Mutating a nanobody against ribosomal protein bS20c

The surface this nanobody covers is a largely helical patch of small ribosomal subunit protein bS20c from Rhodymeniophycidae, where nonpolar side chains lie among polar and charged ones. All structures and binding effects here are computed, and experiments might show otherwise.

Target sequence, possibly one domain of the protein: MSQISSTTKKKRITLRNRHRNKRYKLSIKVAIKRYLSSVQSSQNNEKISTICQKNLSLVYKRIDKAVKRKVMHQNTASRKKAKLAKIINYTSIN

Starting nanobody: QVQLVESGGGLVQPGRSLRLSCAASGYISDRYTMAWYRQAPGKQRELVASIYGSVYEEYADSVKGRFTISRDNGKNTVYLQMNSLKPEDTAVYYCNVRNGKYWGQGTQVTVSS

Structure prediction before any mutation:
Amino acid sequence: MSQISSTTKKKRITLRNRHRNKRYKLSIKVAIKRYLSSVQSSQNNEKISTICQKNLSLVYKRIDKAVKRKVMHQNTASRKKAKLAKIINYTSIN
Amino acid sequence: QVQLVESGGGLVQPGRSLRLSCAASGYISDRYTMAWYRQAPGKQRELVASIYGSVYEEYADSVKGRFTISRDNGKNTVYLQMNSLKPEDTAVYYCNVRNGKYWGQGTQVTVSS
Repeated sequence: MSQISSTTKKKRITLRNRHRNKRYKLSIKVAIKRYLSSVQSSQNNEKISTICQKNLSLVYKRIDKAVKRKVMHQNTASRKKAKLAKIINYTSIN
Repeated sequence: QVQLVESGGGLVQPGRSLRLSCAASGYISDRYTMAWYRQAPGKQRELVASIYGSVYEEYADSVKGRFTISRDNGKNTVYLQMNSLKPEDTAVYYCNVRNGKYWGQGTQVTVSS
């Protein structure tokens, strides 16, 4: 087996996987930013809106996809979802 | 109706730590977002850290792993623990509540040899 050919192929696969994982992580980051922005807007109006709940659902979808693709571990995903969901509970205690 | 007062700034050497405090003079519900911003000379004010509903923290990439935001709901106080300070952290640091509704007057942090 050629060590040079095996090493080059390994390097290409590693770089491809890093770029793919970055795209999944960025997708989650963007969804979280959208969700947090909608929560902050509700705080200024002092109401929870259906937009916040819709945006949280999107965050869940993106996290679940990252878990399916093994970009994020299930335990990390569960903790992140739980923390983000609690934000709505705190803001709705009117 | 809420007045915010920052404290804890100063002149420190690179690699050292500072802890900023922001005390509120009125009631602040624990559901309000609290944040730290900073502004260096000639630059726009930028978000450093936010704490949402006392349960979720967000950080600027440039400070992640070095800074920690925390909140003491019983004392209406938010903190910014700043470790491993760098010269590029030099700025006036501002406390903010409710997405920009209430602002403090700022505290200067200078990191210099």

Residues are numbered sequentially along each chain, without an antibody scheme. At the start, the binder's CDR1 loop meets target residues including Gln43, Glu46 and Tyr90, while CDR2 lies against the target's Leu36, Leu84 and Ile87. Each step mutates the baseline, the best design so far, and is compared with it.

1. What happens with D30W and R31H in CDR1? The pair is predicted to destabilize the complex and is not kept. In the baseline, both binder residues rest against target Tyr90, and the backbone of binder Arg31 hydrogen-bonds to target Gln43. The variant cannot be placed reliably, so how either new ring behaves is unknown.

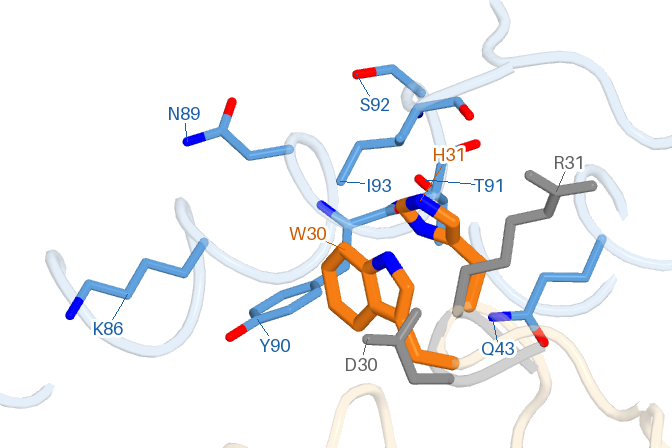
D30W and R31H overlaid on the baseline pose near target Gln43, Tyr90 and Thr91, with old side chains gray, new ones orange and target residues blue. Each close-up shows one of several predicted models, with close polar atoms joined by dashes; the text goes by what most predictions agree on, which may be fewer bonds.

2. How do Y32R in CDR1 and Y52F and E57D in CDR2 fare? The modelled interaction gets stronger, and this becomes the baseline. Binder residue 32 trades a hydrogen bond with target Glu46 for contact with Gln40. Binder Phe52, lacking the hydroxyl, keeps target Leu36 and Ile87 and exchanges Gln40 for Val39 and Tyr90, a suitably nonpolar setting. Binder Asp57 forms a salt bridge with target Lys83, where glutamate had no steady partner. The pose also shifts: CDR1 loses its hydrogen bonds to target Gln43, while binder Arg31 gains bonds to target Ser42, and the binder's Ser54 backbone bonds to target Tyr90. No single mutation can take the credit.

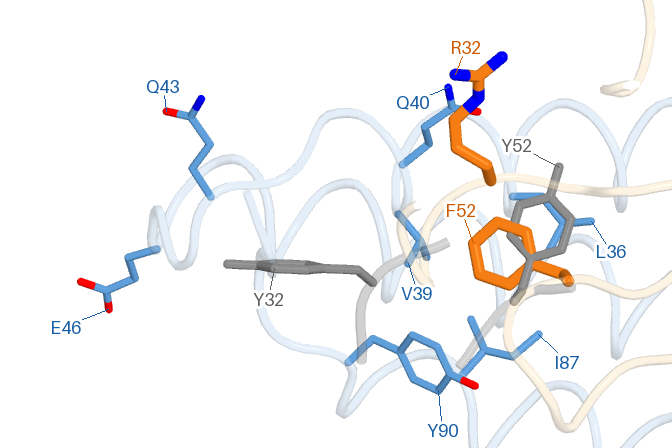
Y52F and Y32R with target Leu36, Val39, Gln40, Glu46, Ile87 and Tyr90.

3. What do Y27W in CDR1 and G53L in CDR2 do? The calculation disfavors them, so the baseline stands. Binder position 27 has no lasting contact either way. Binder Leu53 leans on target Tyr90, which glycine only grazed, but binder Arg31 loses its hold on that residue. The larger side chain may displace a more useful contact.

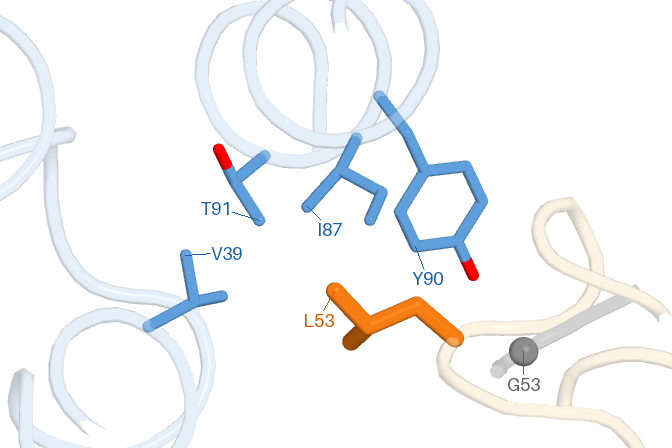
G53L beside target Val39, Ile87, Tyr90 and Thr91.

4. What follows from F52I alone? It is predicted to be severely damaging and is discarded. The binder's Phe52 ring spans target Leu36, Val39, Ile87 and Tyr90, and no dependable pose emerges with isoleucine. Since both side chains are hydrophobic, the ring's reach and flat shape probably matter.

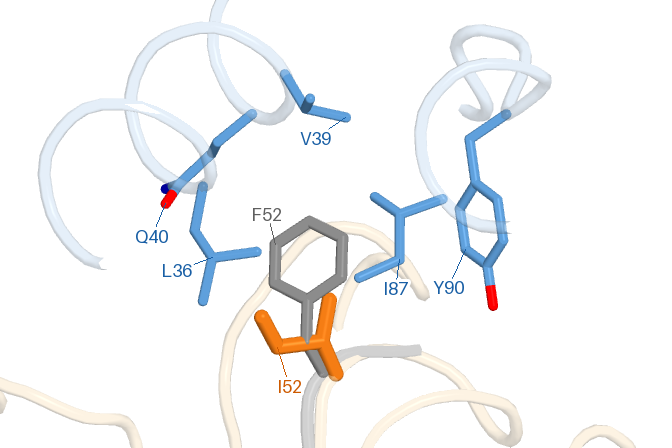
F52I overlaid on the baseline pose among target Leu36, Val39, Ile87 and Tyr90.

5. What about R31Q, S54G and N99G, one in each CDR? The modelled interaction gets weaker, and none is kept. In the baseline, binder Arg31 hydrogen-bonds to target Ser42 and Tyr90, the binder's Ser54 backbone bonds to that same tyrosine, and binder Asn99 has no steady partner. Losing arginine is a plausible cause, but the mutations come together and the variant's placement is uncertain.

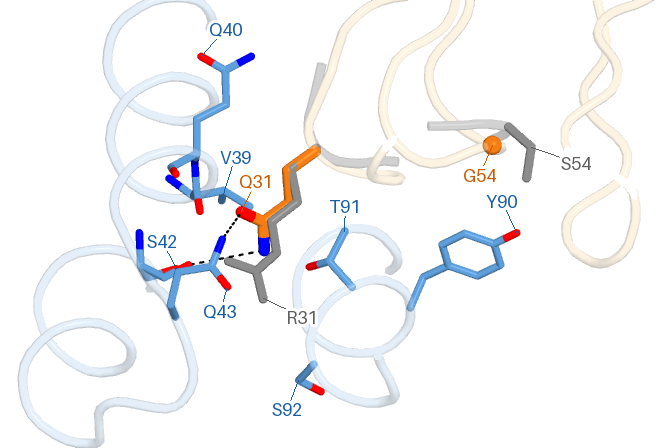
R31Q and S54G near target Ser42, Gln43 and Tyr90.

6. How does the complex respond to D30L, S54D and D57P? This set is predicted to destabilize it and is dropped. Binder Leu30 keeps aspartate's contact with target Tyr90. Binder Asp54 hydrogen-bonds to that tyrosine, as serine did, and adds a salt bridge to target Lys86. Proline, however, loses the bridge to target Lys83 and may constrain CDR2, whose aromatic residues also give up some packing.

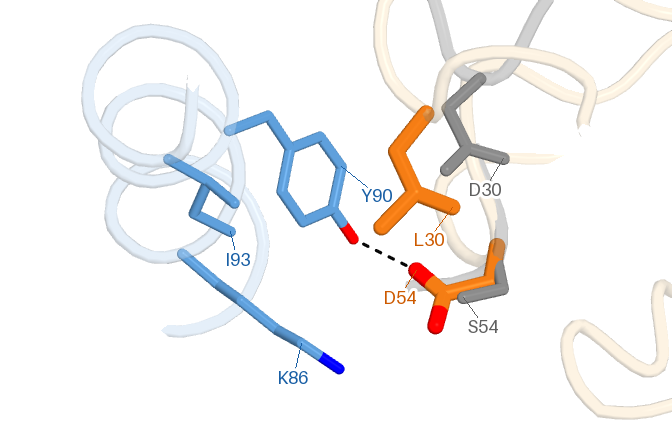
S54D and D30L with target Lys86, Tyr90 and Ile93.

7. What does R31Y do by itself? It is disfavored by the calculation, so arginine stays. Binder Arg31 lies against target Tyr90 and hydrogen-bonds to both it and target Ser42. The variant has no trustworthy pose, but a rigid ring seems a poor substitute for a long, flexible hydrogen-bond donor.

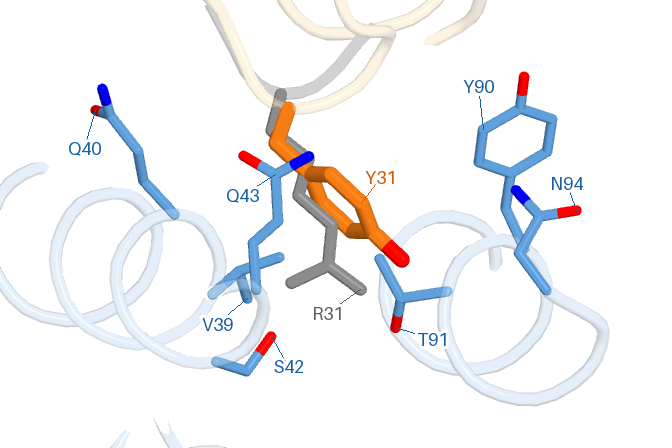
R31Y near target Val39, Ser42 and Tyr90.

8. What is the effect of Y56S in CDR2? The modelled interaction gets much weaker, and the baseline is unchanged. Binder Tyr56 covers a hydrophobic cluster of target Ile32, Leu36, Leu84 and Ile87. Serine keeps a hydroxyl but is presumably too small to fill that space, and the variant finds no convincing position.

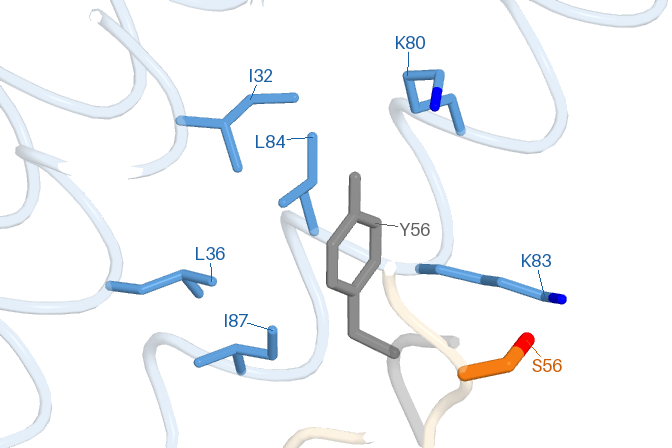
Y56S overlaid on the baseline pose with target Ile32, Leu36, Leu84 and Ile87.

9. What comes of combining R31K, S54D and D57P? They are predicted to destabilize the complex greatly and are set aside. With no reliable pose, only chemistry offers clues. Lysine retains the charge of binder Arg31 but lacks its branched hydrogen-bonding group, and proline cannot form a salt bridge with target Lys83. The part played by S54D is unresolved.

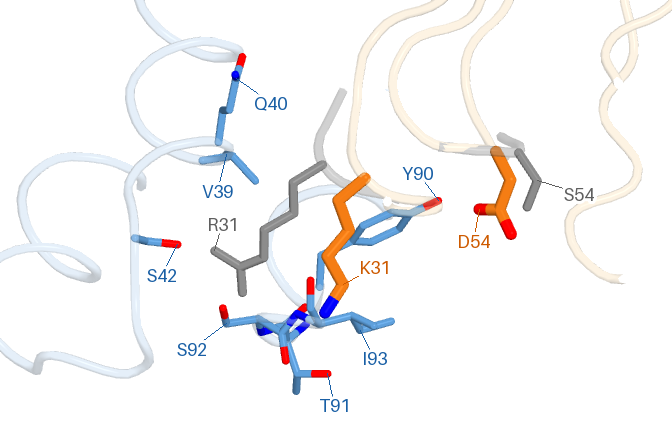
R31K and S54D overlaid on the baseline pose near target Ser42 and Tyr90.

10. Where do Y27F, Y56N and D57N lead? The calculation strongly disfavors them, and the baseline holds. The new contacts cannot be read with confidence. Binder Tyr27 has no steady contact to lose, so suspicion falls on CDR2, which gives up both the ring over the target's hydrophobic cluster and the charge facing target Lys83.

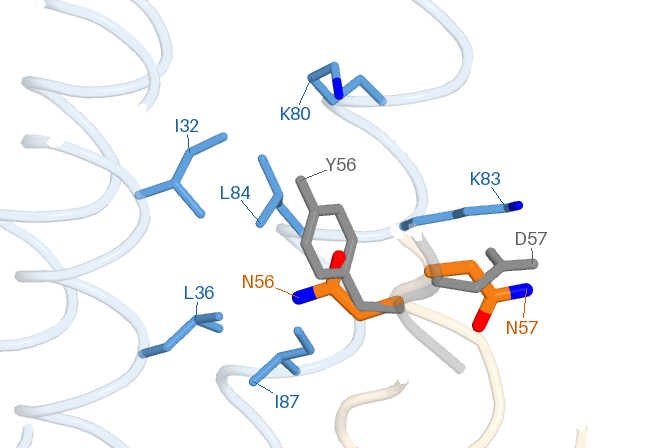
Y56N and D57N overlaid on the baseline pose with target Leu36, Lys83, Leu84 and Ile87.

11. What happens when S54D is paired with R98E in CDR3? The pair is predicted to stabilize the complex, and both enter the baseline. Binder Asp54 hydrogen-bonds to target Tyr90 in place of serine's backbone bond. Binder Glu98 just reaches target Lys33, where arginine had no steady contact, and binder Asp30 eases away from target Tyr90. Added negative charge may suit this lysine-rich target, but the contacts do not clearly explain the gain.

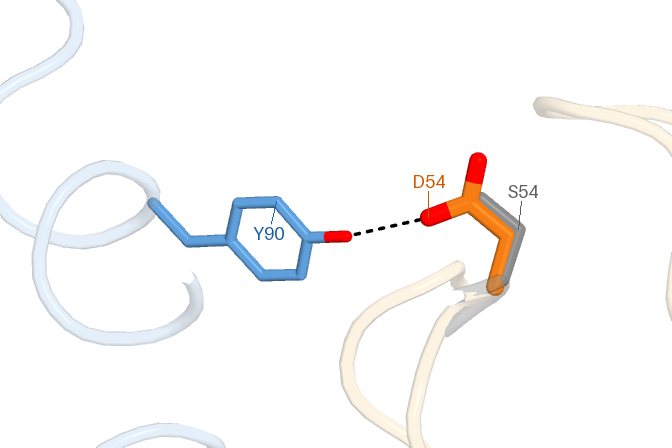
S54D beside target Tyr90.

12. How does D30L behave alone? It is predicted to be advantageous and is carried forward. Binder Leu30 settles against target Tyr90, which aspartate only brushed, and a nonpolar side chain plausibly suits that ring better. Next door, binder Arg31 gains contact with target Val39 while losing its hydrogen bond to the target's Tyr90 backbone.

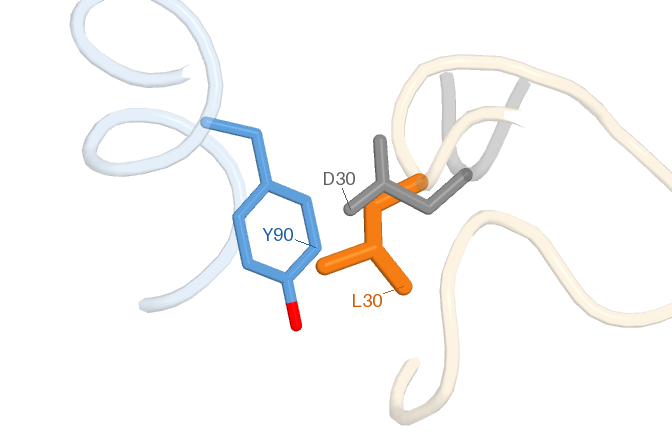
D30L beside target Tyr90.

13. What does G100S in CDR3 bring? The modelled interaction is essentially unchanged, and the baseline keeps glycine. Neither residue holds a contact with the target, which probably explains why a small side chain makes little difference here.

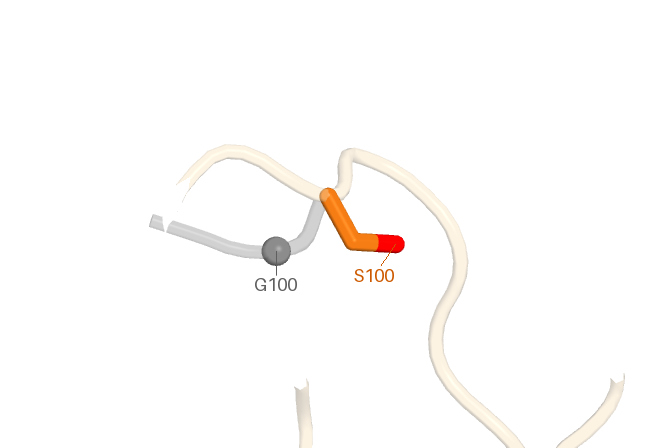
G100S, with no target residue near enough to draw.

14. How do R31S, R32S and V55E act together? They are predicted to be very damaging and are not adopted. In the baseline, binder Arg31 lies against target Val39 and Tyr90 and bonds to the target backbone at Ser42 and Ile93. Binder Arg32 meets target Gln40, and binder Val55 meets target Ile87. Short serines and a charge beside isoleucine could undo these contacts, though no credible pose is available to check.

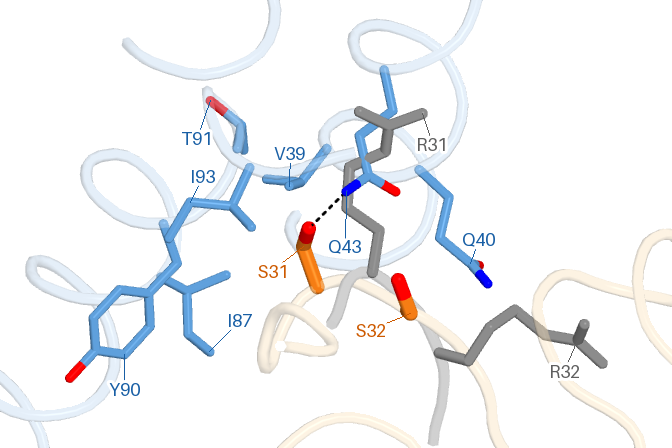
R31S and R32S near target Val39, Gln40, Tyr90 and Ile93.

15. What results from L30G? The modelled interaction gets weaker, so leucine remains. Without a side chain, binder residue 30 leaves target Tyr90 and only skims target Ile93 and Asn94. Binder Arg31 and Val55 also lose packing. Together with step 12, this suggests that nonpolar contact with the tyrosine is useful here.

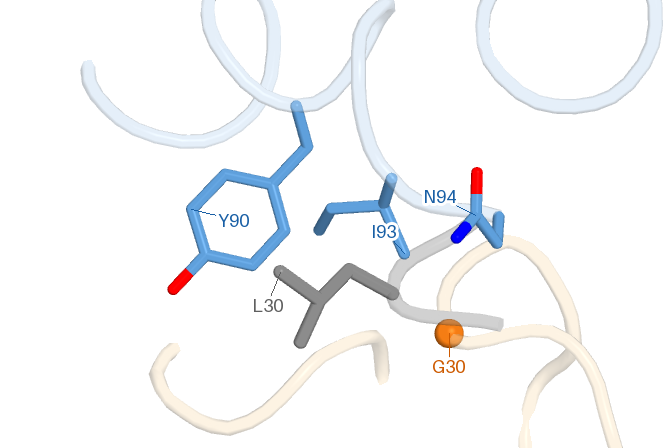
L30G with target Tyr90, Ile93 and Asn94.

16. What do the asparagine mutations R32N and F52N do? The calculation disfavors them heavily, and neither is retained. The variant cannot be positioned with confidence. Binder Arg32 meets only target Gln40, whereas binder Phe52 covers target Leu36, Val39, Gln40 and Ile87, so replacing the ring with a small polar group is the likelier cause.

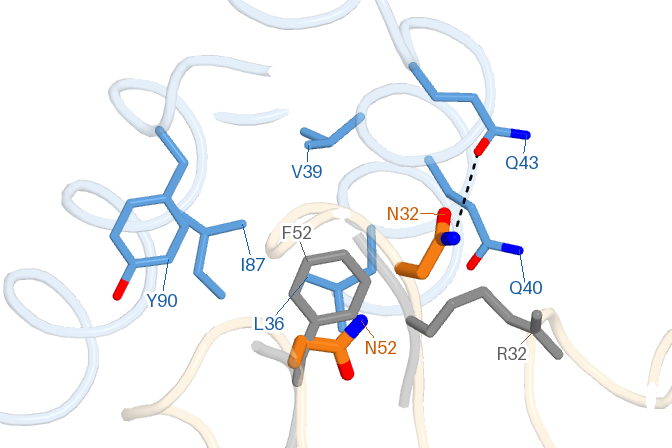
F52N and R32N among target Leu36, Val39, Gln40 and Ile87.

17. How does V55Y in CDR2 turn out? It is predicted to destabilize the complex, and valine stays. Where binder Val55 touches only target Ile87, tyrosine lies against target Lys86, Ile87 and Tyr90 and hydrogen-bonds to the target backbone. Neighboring binder Tyr56 gains contact with target Lys83 but loses its hydrogen bond to target Lys80. That loss may matter, although the contacts alone do not account for the outcome.

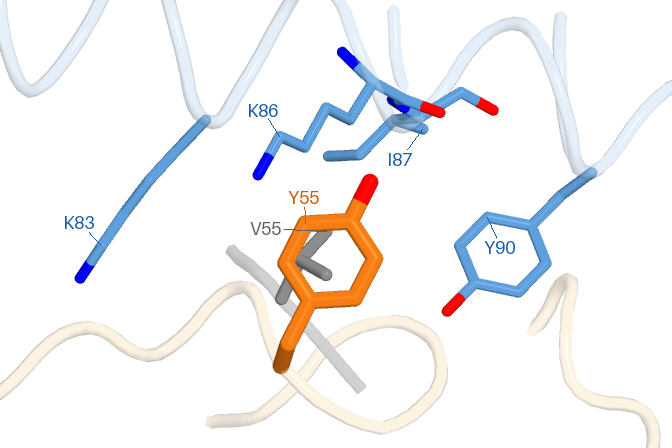
V55Y with target Lys83, Lys86, Ile87 and Tyr90.

18. What is the consequence of D57L? The modelled interaction gets far weaker, so aspartate is kept. Leucine makes no steady contact, the salt bridge to target Lys83 disappears, and binder Tyr56 again loses its bond to target Lys80. This single mutation points to the value of the charge pair, whose removal may also contribute in steps 6, 9 and 10.

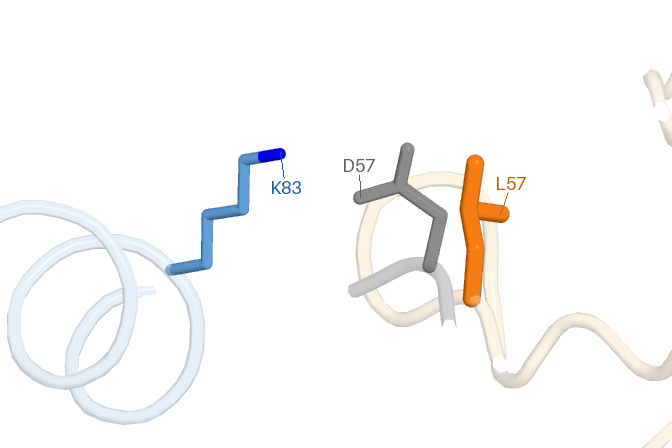
D57L beside target Lys83.

19. What happens with R32N and N99G? They are predicted to be tolerated, with no clear change, and the baseline stays. Binder Asn32 only grazes target Gln40, against which arginine rested, and binder position 99 has no steady partner either way. That Gln40 contact appears dispensable, which supports F52N as the main problem in step 16.

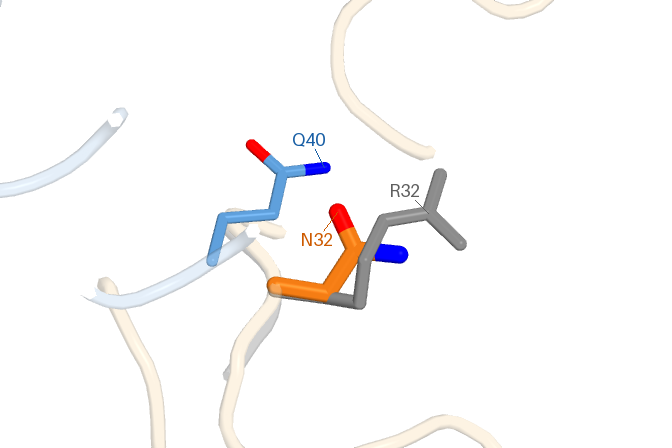
R32N beside target Gln40.

The best design overall comes from step 12 and carries D30L, Y32R, Y52F, S54D, E57D and R98E. Its modelled interaction is far stronger than that of the starting nanobody, and its interface is predicted with moderate confidence.

Final nanobody: QVQLVESGGGLVQPGRSLRLSCAASGYISLRRTMAWYRQAPGKQRELVASIFGDVYDEYADSVKGRFTISRDNGKNTVYLQMNSLKPEDTAVYYCNVENGKYWGQGTQVTVSS

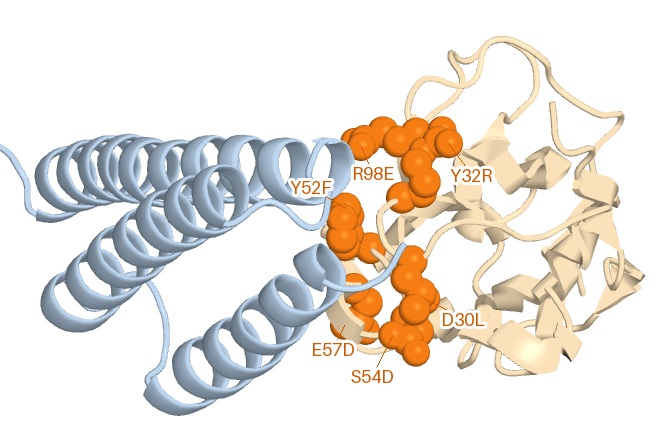
The whole final complex, with the target pale blue, the binder pale orange and side chains that differ from the start as orange spheres.

Against this target, the predictions favor a CDR2 with aromatic anchors and a nearby acid. Binder Phe52 covers target Leu36, Val39, Gln40 and Ile87. Binder Tyr56 covers target Ile32, Leu36, Leu84 and Ile87 while bonding to target Lys80, and binder Asp57 pairs with target Lys83. In CDR1, they favor nonpolar Leu30 against target Tyr90, and Arg31 for its reach and hydrogen bonds to the target backbone. Acidic residues at binder positions 54 and 98 are favored as a pair, while positions 32, 99 and 100 appear more forgiving.

The same predictions argue against removing the binder's rings at 52 and 56, neutralizing 57, stripping the side chain from 30 or replacing Arg31. They also favor compact valine over tyrosine at 55 and, less certainly, glycine over leucine at 53: extra bulk there adds contacts but appears to disturb those of its neighbors.